The target, a putative Fis family transcriptional regulator from Shewanella, presents a mixed chemical problem: a strand edge with backbone groups to satisfy, flanked by nonpolar patches that lie among charged side chains. A binder has to pair with that edge while suiting the surfaces on either side.

Target sequence: MKKSDKKIEHNIREALTQVCETALENVEGFEWLTHRVHYGNVAGSIQITCVFGSSSELSSAKSAQHDEYLYQLIKLALSSIDIDIKDIKRHVSFECEDPYTKSKRTLCDVSDLA

Starting minibinder, 71 residues: MSVAEIIAEIERLLEKFEEYEVYREGGLWGVWYVEYDEDDEDEENAEYNFWAVPEKSLDRMFKYLKRYINQ

A model of the two together, with the target as the first chain:
């Protein structure tokens, strides 16, 4: 990893840790946050996942517009470290723990509920 | 499992990666690791993964992490 990538990597972890702390305080049902990224193309490759405790909690959060809240919170956090995402919704996913009756690789996804 | 036991299991899971870190900051645990492309055309293909999780969710997060990593 280049020295510049180490600084960017640290800044992303710090920013998204703060997002996670804020979400835990303000978004009922939110449990943890992950991201993955390729430092050759940060703005193009970053993928953030917000994980909720259940499908009902995720549905409730979407009904309360907490998905829009999280989109903006993440977009602002990344912008504060000079990472400008044009279409944040392409870079943020919402998932929940699904009973293990579905594919083990897939967390519960309620994107169709709207 | 106790928190210490879960953390030890997470670290054991991550030992296969050349770069990883498990640490606590504030009320959260951070789990970080890097996956390098075997083709290693360059460092741009390395995938950096970070999981930020409160202690109360650590057991559930470990189960997801284990599945995610082991595919």
């Amino acid at each position: 990893m280049k020295k510049s990538d180490k600084k960017i990597e640290h800044n992303i972890r710090e920013a998204l840790t703060q997002v996670c702390e804020t979400a835990l305080e303000n978004v009922e049902g939110f449990e943890w946050l992950t991201h993955r990224v390729h430092y050759g193309n940060v703005a193009g490759s970053i993928q953030i996942t917000c994980v909720f405790g259940s499908s009902s909690e995720l549905s409730s959060a979407k009904s309360a517009q907490h998905d829009e809240y999280l989109y903006q919170l993440i977009k602002l956090a990344l912008s504060s470290i000079d990472i400008d995402i044009k279409d944040i919704k392409r870079h943020v996913s919402f998932e929940c723990e699904d009973p293990y009756t579905k594919s083990k690789r897939t967390l519960c996804d309620v994107s169709d509920l709207a | 499992m106790s928190v210490a036991e879960i953390i030890a299991e997470i670290e054991r899971l991550l030992e296969k990666f050349e770069e990883y870190e498990v640490y606590r900051e504030g009320g959260l645990w951070g789990v970080w690791y890097v996956e390098y492309d075997e083709d290693d055309e360059d460092e741009e293909n390395a995938e950096y993964n970070f999981w930020a999780v409160p202690e109360k969710s650590l057991d559930r997060m470990f189960k997801y992490l284990k599945r995610y990593i082991n595919q």

The binder's third strand runs along target L33 to V37, its first two strands face a target helix, and its second helix covers target W32. Every structure and every verdict on binding here is computed, not measured. Each mutant is built from and compared with the reference, the best design so far. Residues belong to the binder unless marked as the target's.

## Mutant 1: position 51

The replacement is W to F at position 51, in the third strand, where the indole rests on target W32 and T34. It is predicted to be tolerated, and the starting design remains the reference. F51 keeps only the contact with target T34, suggesting that the larger ring's extra reach matters little.

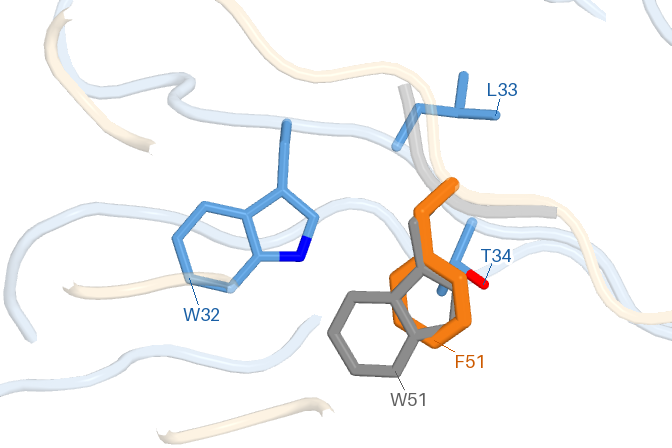
W to F at position 51 near target W32, L33 and T34, with the old side chain gray, the new one orange and target residues blue. Throughout, dashed lines are the polar contacts of just the one model drawn; only those that persist from model to model count as bonds in the text.

## Mutant 2: positions 46 and 52

A to E at position 46 accompanies A to P at position 52. The loop backbone at A46 hydrogen-bonds to target H38, while A52 touches target C20 and pairs with the target L33 backbone. Predicted binding is greatly reduced. Both hydrogen bonds disappear. Proline has no amide hydrogen for strand pairing, a likely cause, though E46 may contribute.

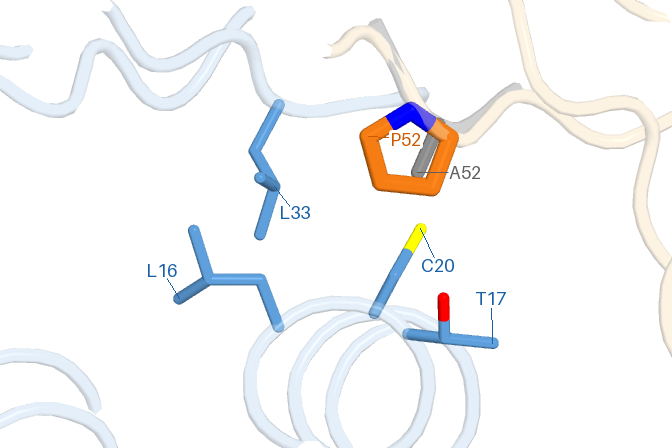
A to P at position 52, with target L16, T17, C20 and L33.

## Mutant 3: positions 44 and 67

This mutant combines E to I at position 44 with R to K at position 67. Loop residue E44 lies against target G40, and R67, in the second helix, grazes target L107. The pair is expected to hurt. I44 scarcely reaches target G40 and K67 has no lasting partner; either loss could be responsible.

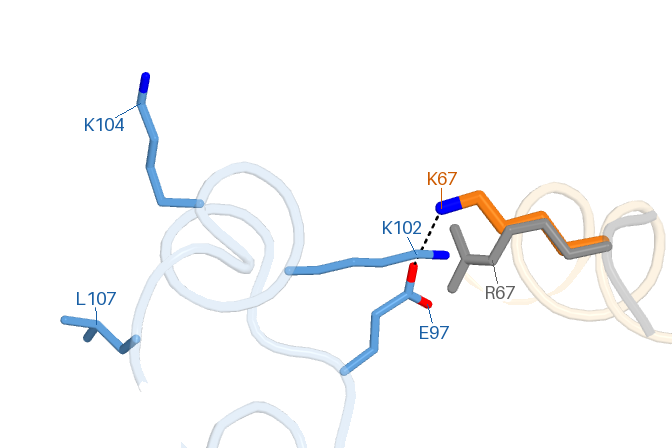
R to K at position 67, with target E97, K102, K104 and L107.

## Mutant 4: positions 36 and 60

Y to W at position 36, a loop site without stable target contact, joins R to L at position 60. From the second helix, R60 forms salt bridges with target E31 and E97, hydrogen-bonds to the target G53 backbone and touches target W32. The predicted effect is negative. Binder W36 stays out of contact and L60 retains only target W32, so the lost polar network is the likelier cause.

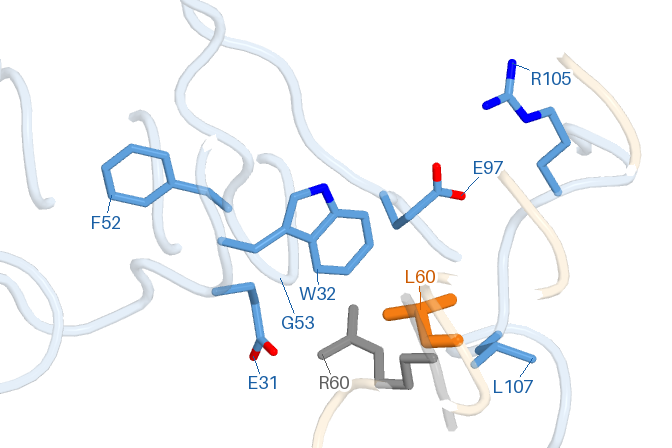
R to L at position 60, with target E31, W32, G53 and E97.

## Mutant 5: positions 47 and 67

The replacements are E to Y at position 47 and R to E at position 67. Third-strand E47 lies across target R36 and H38, forming a salt bridge with the arginine; R67 brushes target L107. Predicted binding is essentially unchanged. Y47 covers the same residues, and a new bridge from binder E35 to target R36 may compensate for the lost charge.

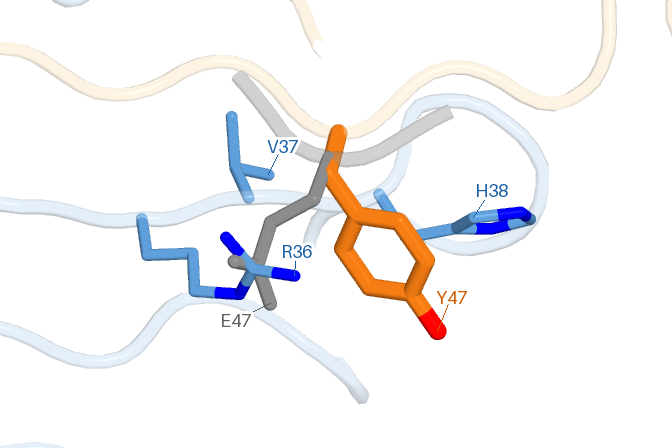
E to Y at position 47, with target R36, V37 and H38.

## Mutant 6: position 28

L to S at position 28 alters a second-strand residue nestled against target C20 and E21. It is predicted to be severely damaging. Serine hardly reaches target E21, and the binder's polar links to target E9 and R13 also vanish. Leucine's nonpolar bulk probably anchors this side of the binder to the target helix.

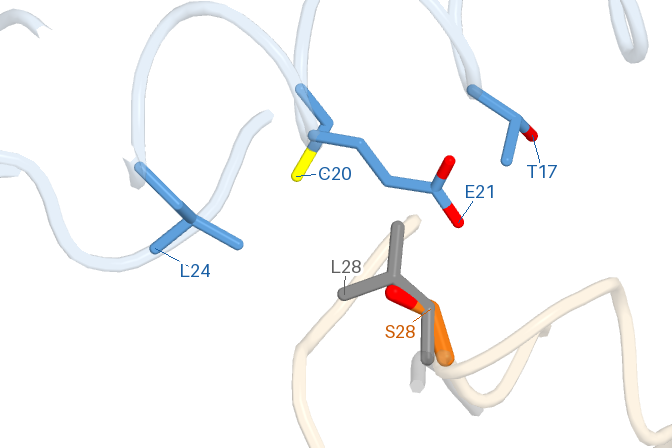
L to S at position 28, with target T17, C20, E21 and L24.

## Mutant 7: position 50

F to I at position 50 replaces a third-strand ring touching target R13 and H35. The predicted effect is neutral. I50 loses target R13 but keeps both the packing and the backbone hydrogen bond with target H35, so an aromatic ring seems optional here.

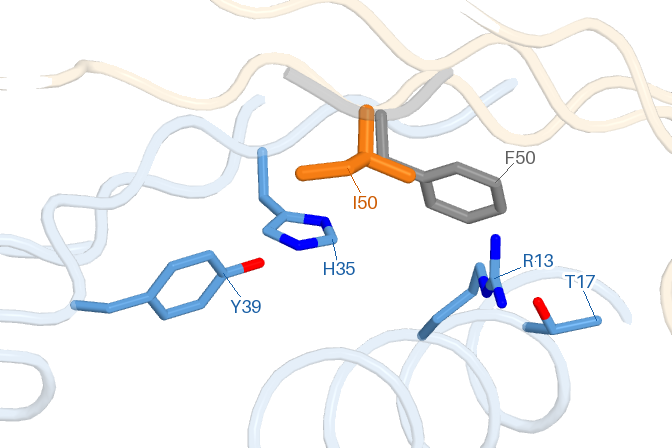
F to I at position 50, with target R13, T17, H35 and Y39.

## Mutant 8: positions 25 and 48

E to I at position 25 comes with Y to W at position 48. First-strand E25 skims target E21; Y48 touches target M1 and Y39 and pairs with target V37. Predicted binding stays about the same. I25 meets target R13 and T17, and W48 keeps the pairing while reaching target D5 and E9. Lost loop hydrogen bonds to target H38 may offset these gains.

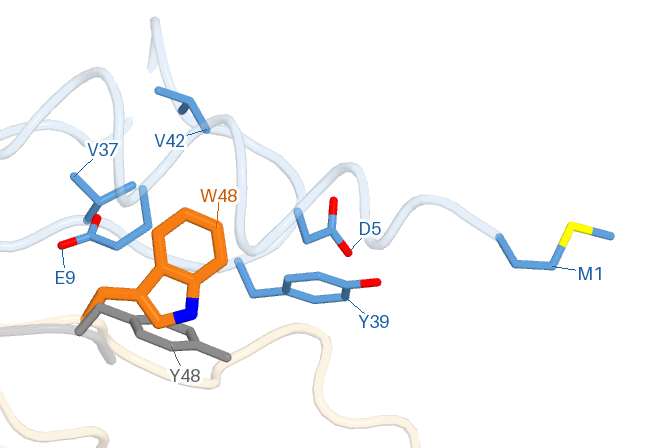
Y to W at position 48, with target M1, D5, E9, V37 and Y39.

## Mutant 9: position 49

N to H at position 49 changes a third-strand residue in marginal contact with target H35 and R36. This is predicted to be advantageous, and the mutant becomes the reference. H49 lies against target R36, and binder E43 gains a hydrogen bond to the target M1 backbone. The flat imidazole may offer arginine a better packing surface.

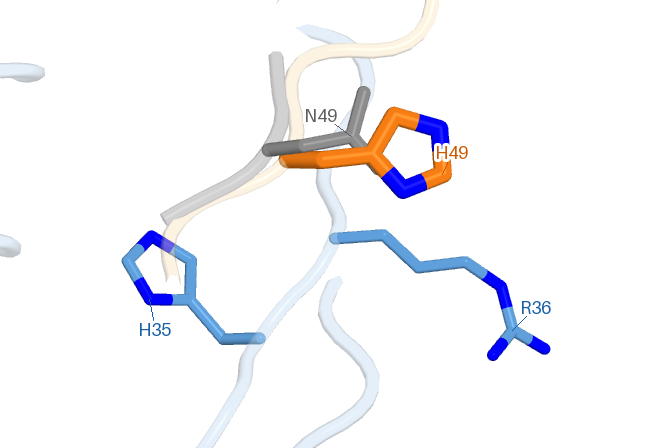
N to H at position 49, with target H35 and R36.

## Mutant 10: position 61

In the second helix, M to L at position 61 replaces a side chain pressed against target W32. The predicted effect is strongly negative. L61 only grazes that ring, and binder W51 loses contact with it too. Flexible methionine probably fits the indole in a way that branched leucine cannot.

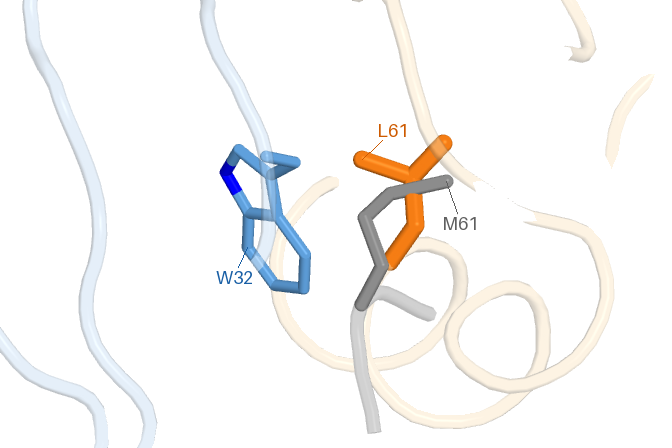
M to L at position 61, with target W32.

## Mutant 11: positions 44 and 57

E to D at position 44 is paired with S to A at position 57, where the old residues touch target G40 and W32, respectively. The combination is predicted to be tolerated but is not carried forward. Both contacts survive. D44 adds a salt bridge to target K2 and a backbone bond to target G40, perhaps balanced by repulsion from target D5.

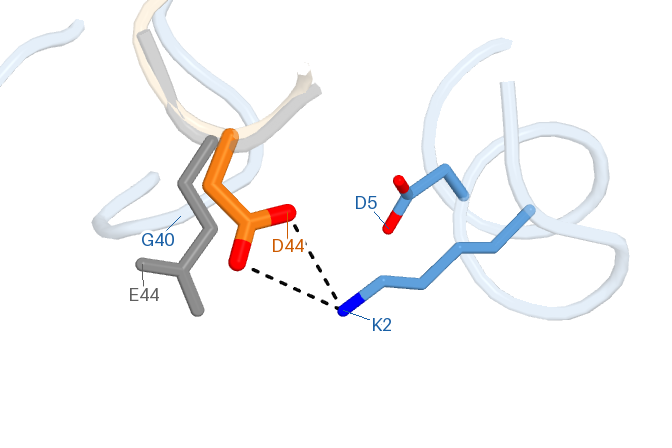
E to D at position 44, with target K2, D5 and G40.

## Mutant 12: position 43

E to K at position 43 reverses the charge of a loop residue that hydrogen-bonds to the backbone of target M1 and K2, near target D5. The reversal is expected to hurt. K43 finds no steady partner, and binder E44 leaves target G40. The acid's hydrogen bonds apparently outweigh its closeness to another acid.

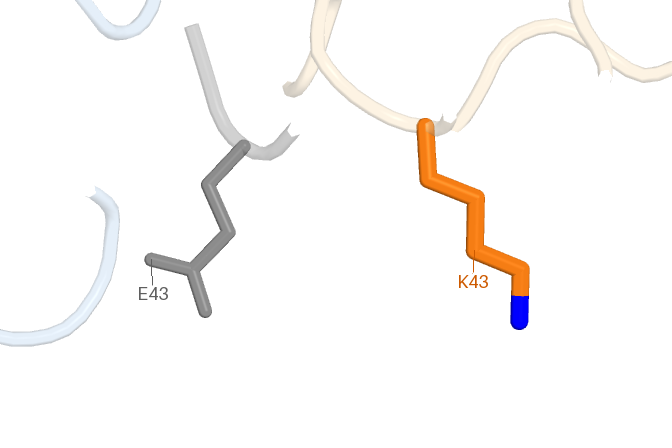
E to K at position 43, with the old binder laid onto the new pose and no target residue near enough to draw.

## Mutant 13: position 21

E to Q at position 21 neutralizes a first-strand residue that, in this reference, only brushes target R13. Predicted binding is about unchanged. Q21 makes no persistent contact, and there was probably little to lose.

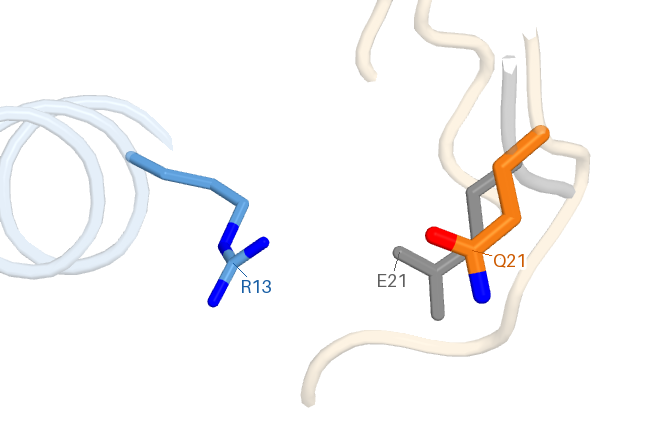
E to Q at position 21, with target R13.

## Mutant 14: position 45

N to L at position 45 affects a loop residue lightly touching target H38. It is predicted to be damaging. The L45 backbone bonds to that histidine, but binder E47 stops doing so, and loop contacts with target M1 and G40 are lost. A nonpolar residue may shift this polar loop unfavorably.

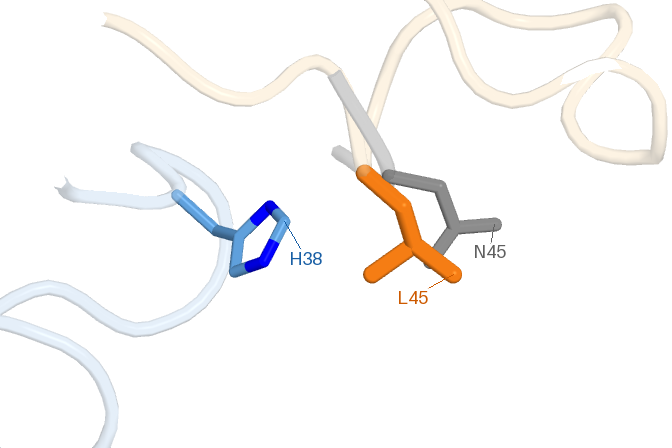
N to L at position 45, with target H38.

## Mutant 15: position 49

H to T at position 49 exchanges the ring resting on target R36 for a small branched side chain. Predicted binding is reduced. T49 still touches target R36, so contact alone does not explain the result; histidine's broad face may be what counts.

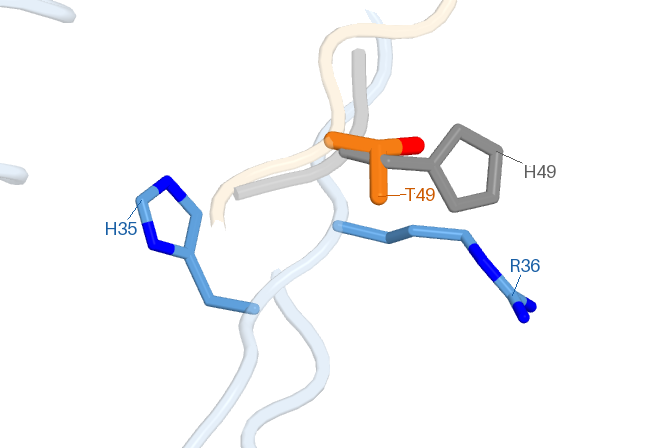
H to T at position 49, with target H35 and R36.

## Mutant 16: positions 50 and 52

F to T at position 50 is combined with A to Y at position 52. F50 touches target R13 and H35, and A52 touches target C20. Predicted binding is improved, making this the new reference. Both positions keep their strand pairing. Y52 spreads across target R13, L16, T17, C20 and L33 and hydrogen-bonds to target H35. Tyrosine plausibly fills space that alanine leaves empty, with threonine making room, but neither replacement is tested alone.

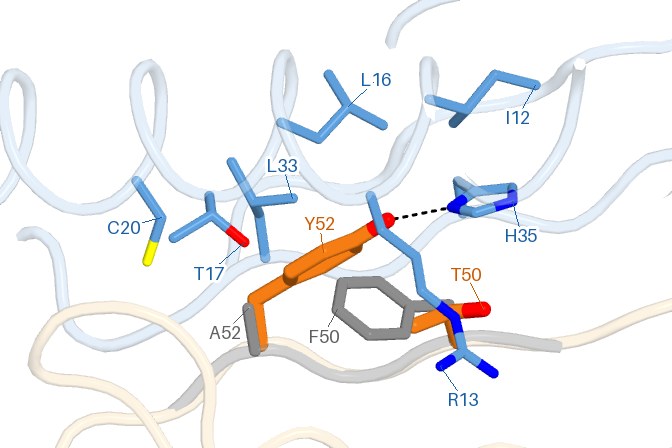
A to Y at position 52 and F to T at position 50, with target R13, L16, T17, C20, L33 and H35.

## Mutant 17: positions 26 and 63

G to A at position 26 accompanies K to R at position 63. Loop residue G26 skims target E21, while K63 in the second helix has no stable target partner. The pair is expected neither to help nor to hurt, and the reference stands. A26 just reaches target T17 and E21 and R63 remains free, so both sites appear peripheral.

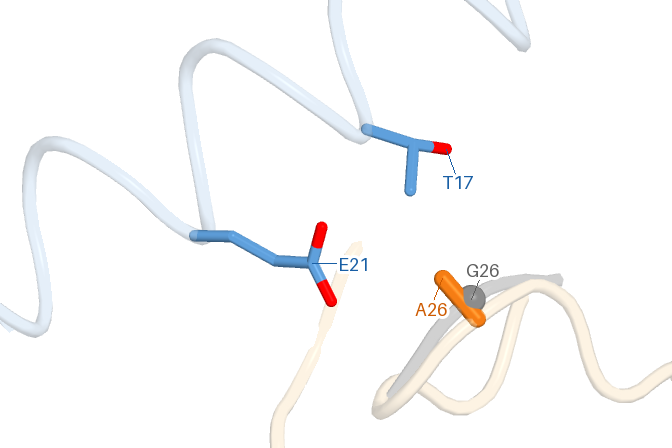
G to A at position 26, with target T17 and E21.

## The resulting design

Mutant 16 is the best overall, carrying H49, T50 and Y52. Its predicted binding is greatly improved over the start, and its interface is modelled with confidence.

Final sequence: MSVAEIIAEIERLLEKFEEYEVYREGGLWGVWYVEYDEDDEDEENAEYHTWYVPEKSLDRMFKYLKRYINQ

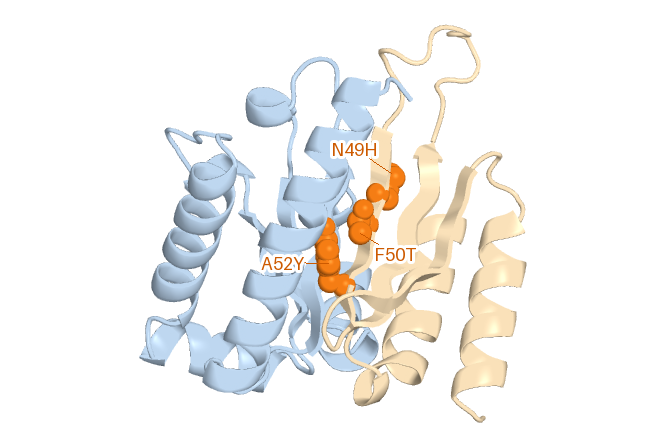
The final complex, with the target pale blue, the binder pale orange and side chains that differ from the start as orange spheres.

## What this target wants

The predictions favor a strand whose backbone at positions 48, 50 and 52 pairs with target V37, H35 and L33. Along it, they prefer histidine at 49 against target R36, and tyrosine at 52 reaching the target helix, together with threonine at 50. On the flanks, they favor nonpolar leucine at 28 against target C20, flexible methionine at 61 on target W32, and probably arginine at 60 between target E31 and E97.

They argue against a small polar residue at 28, leucine at 61 or 45, lysine in place of the acid at 43, and probably proline within the paired strand.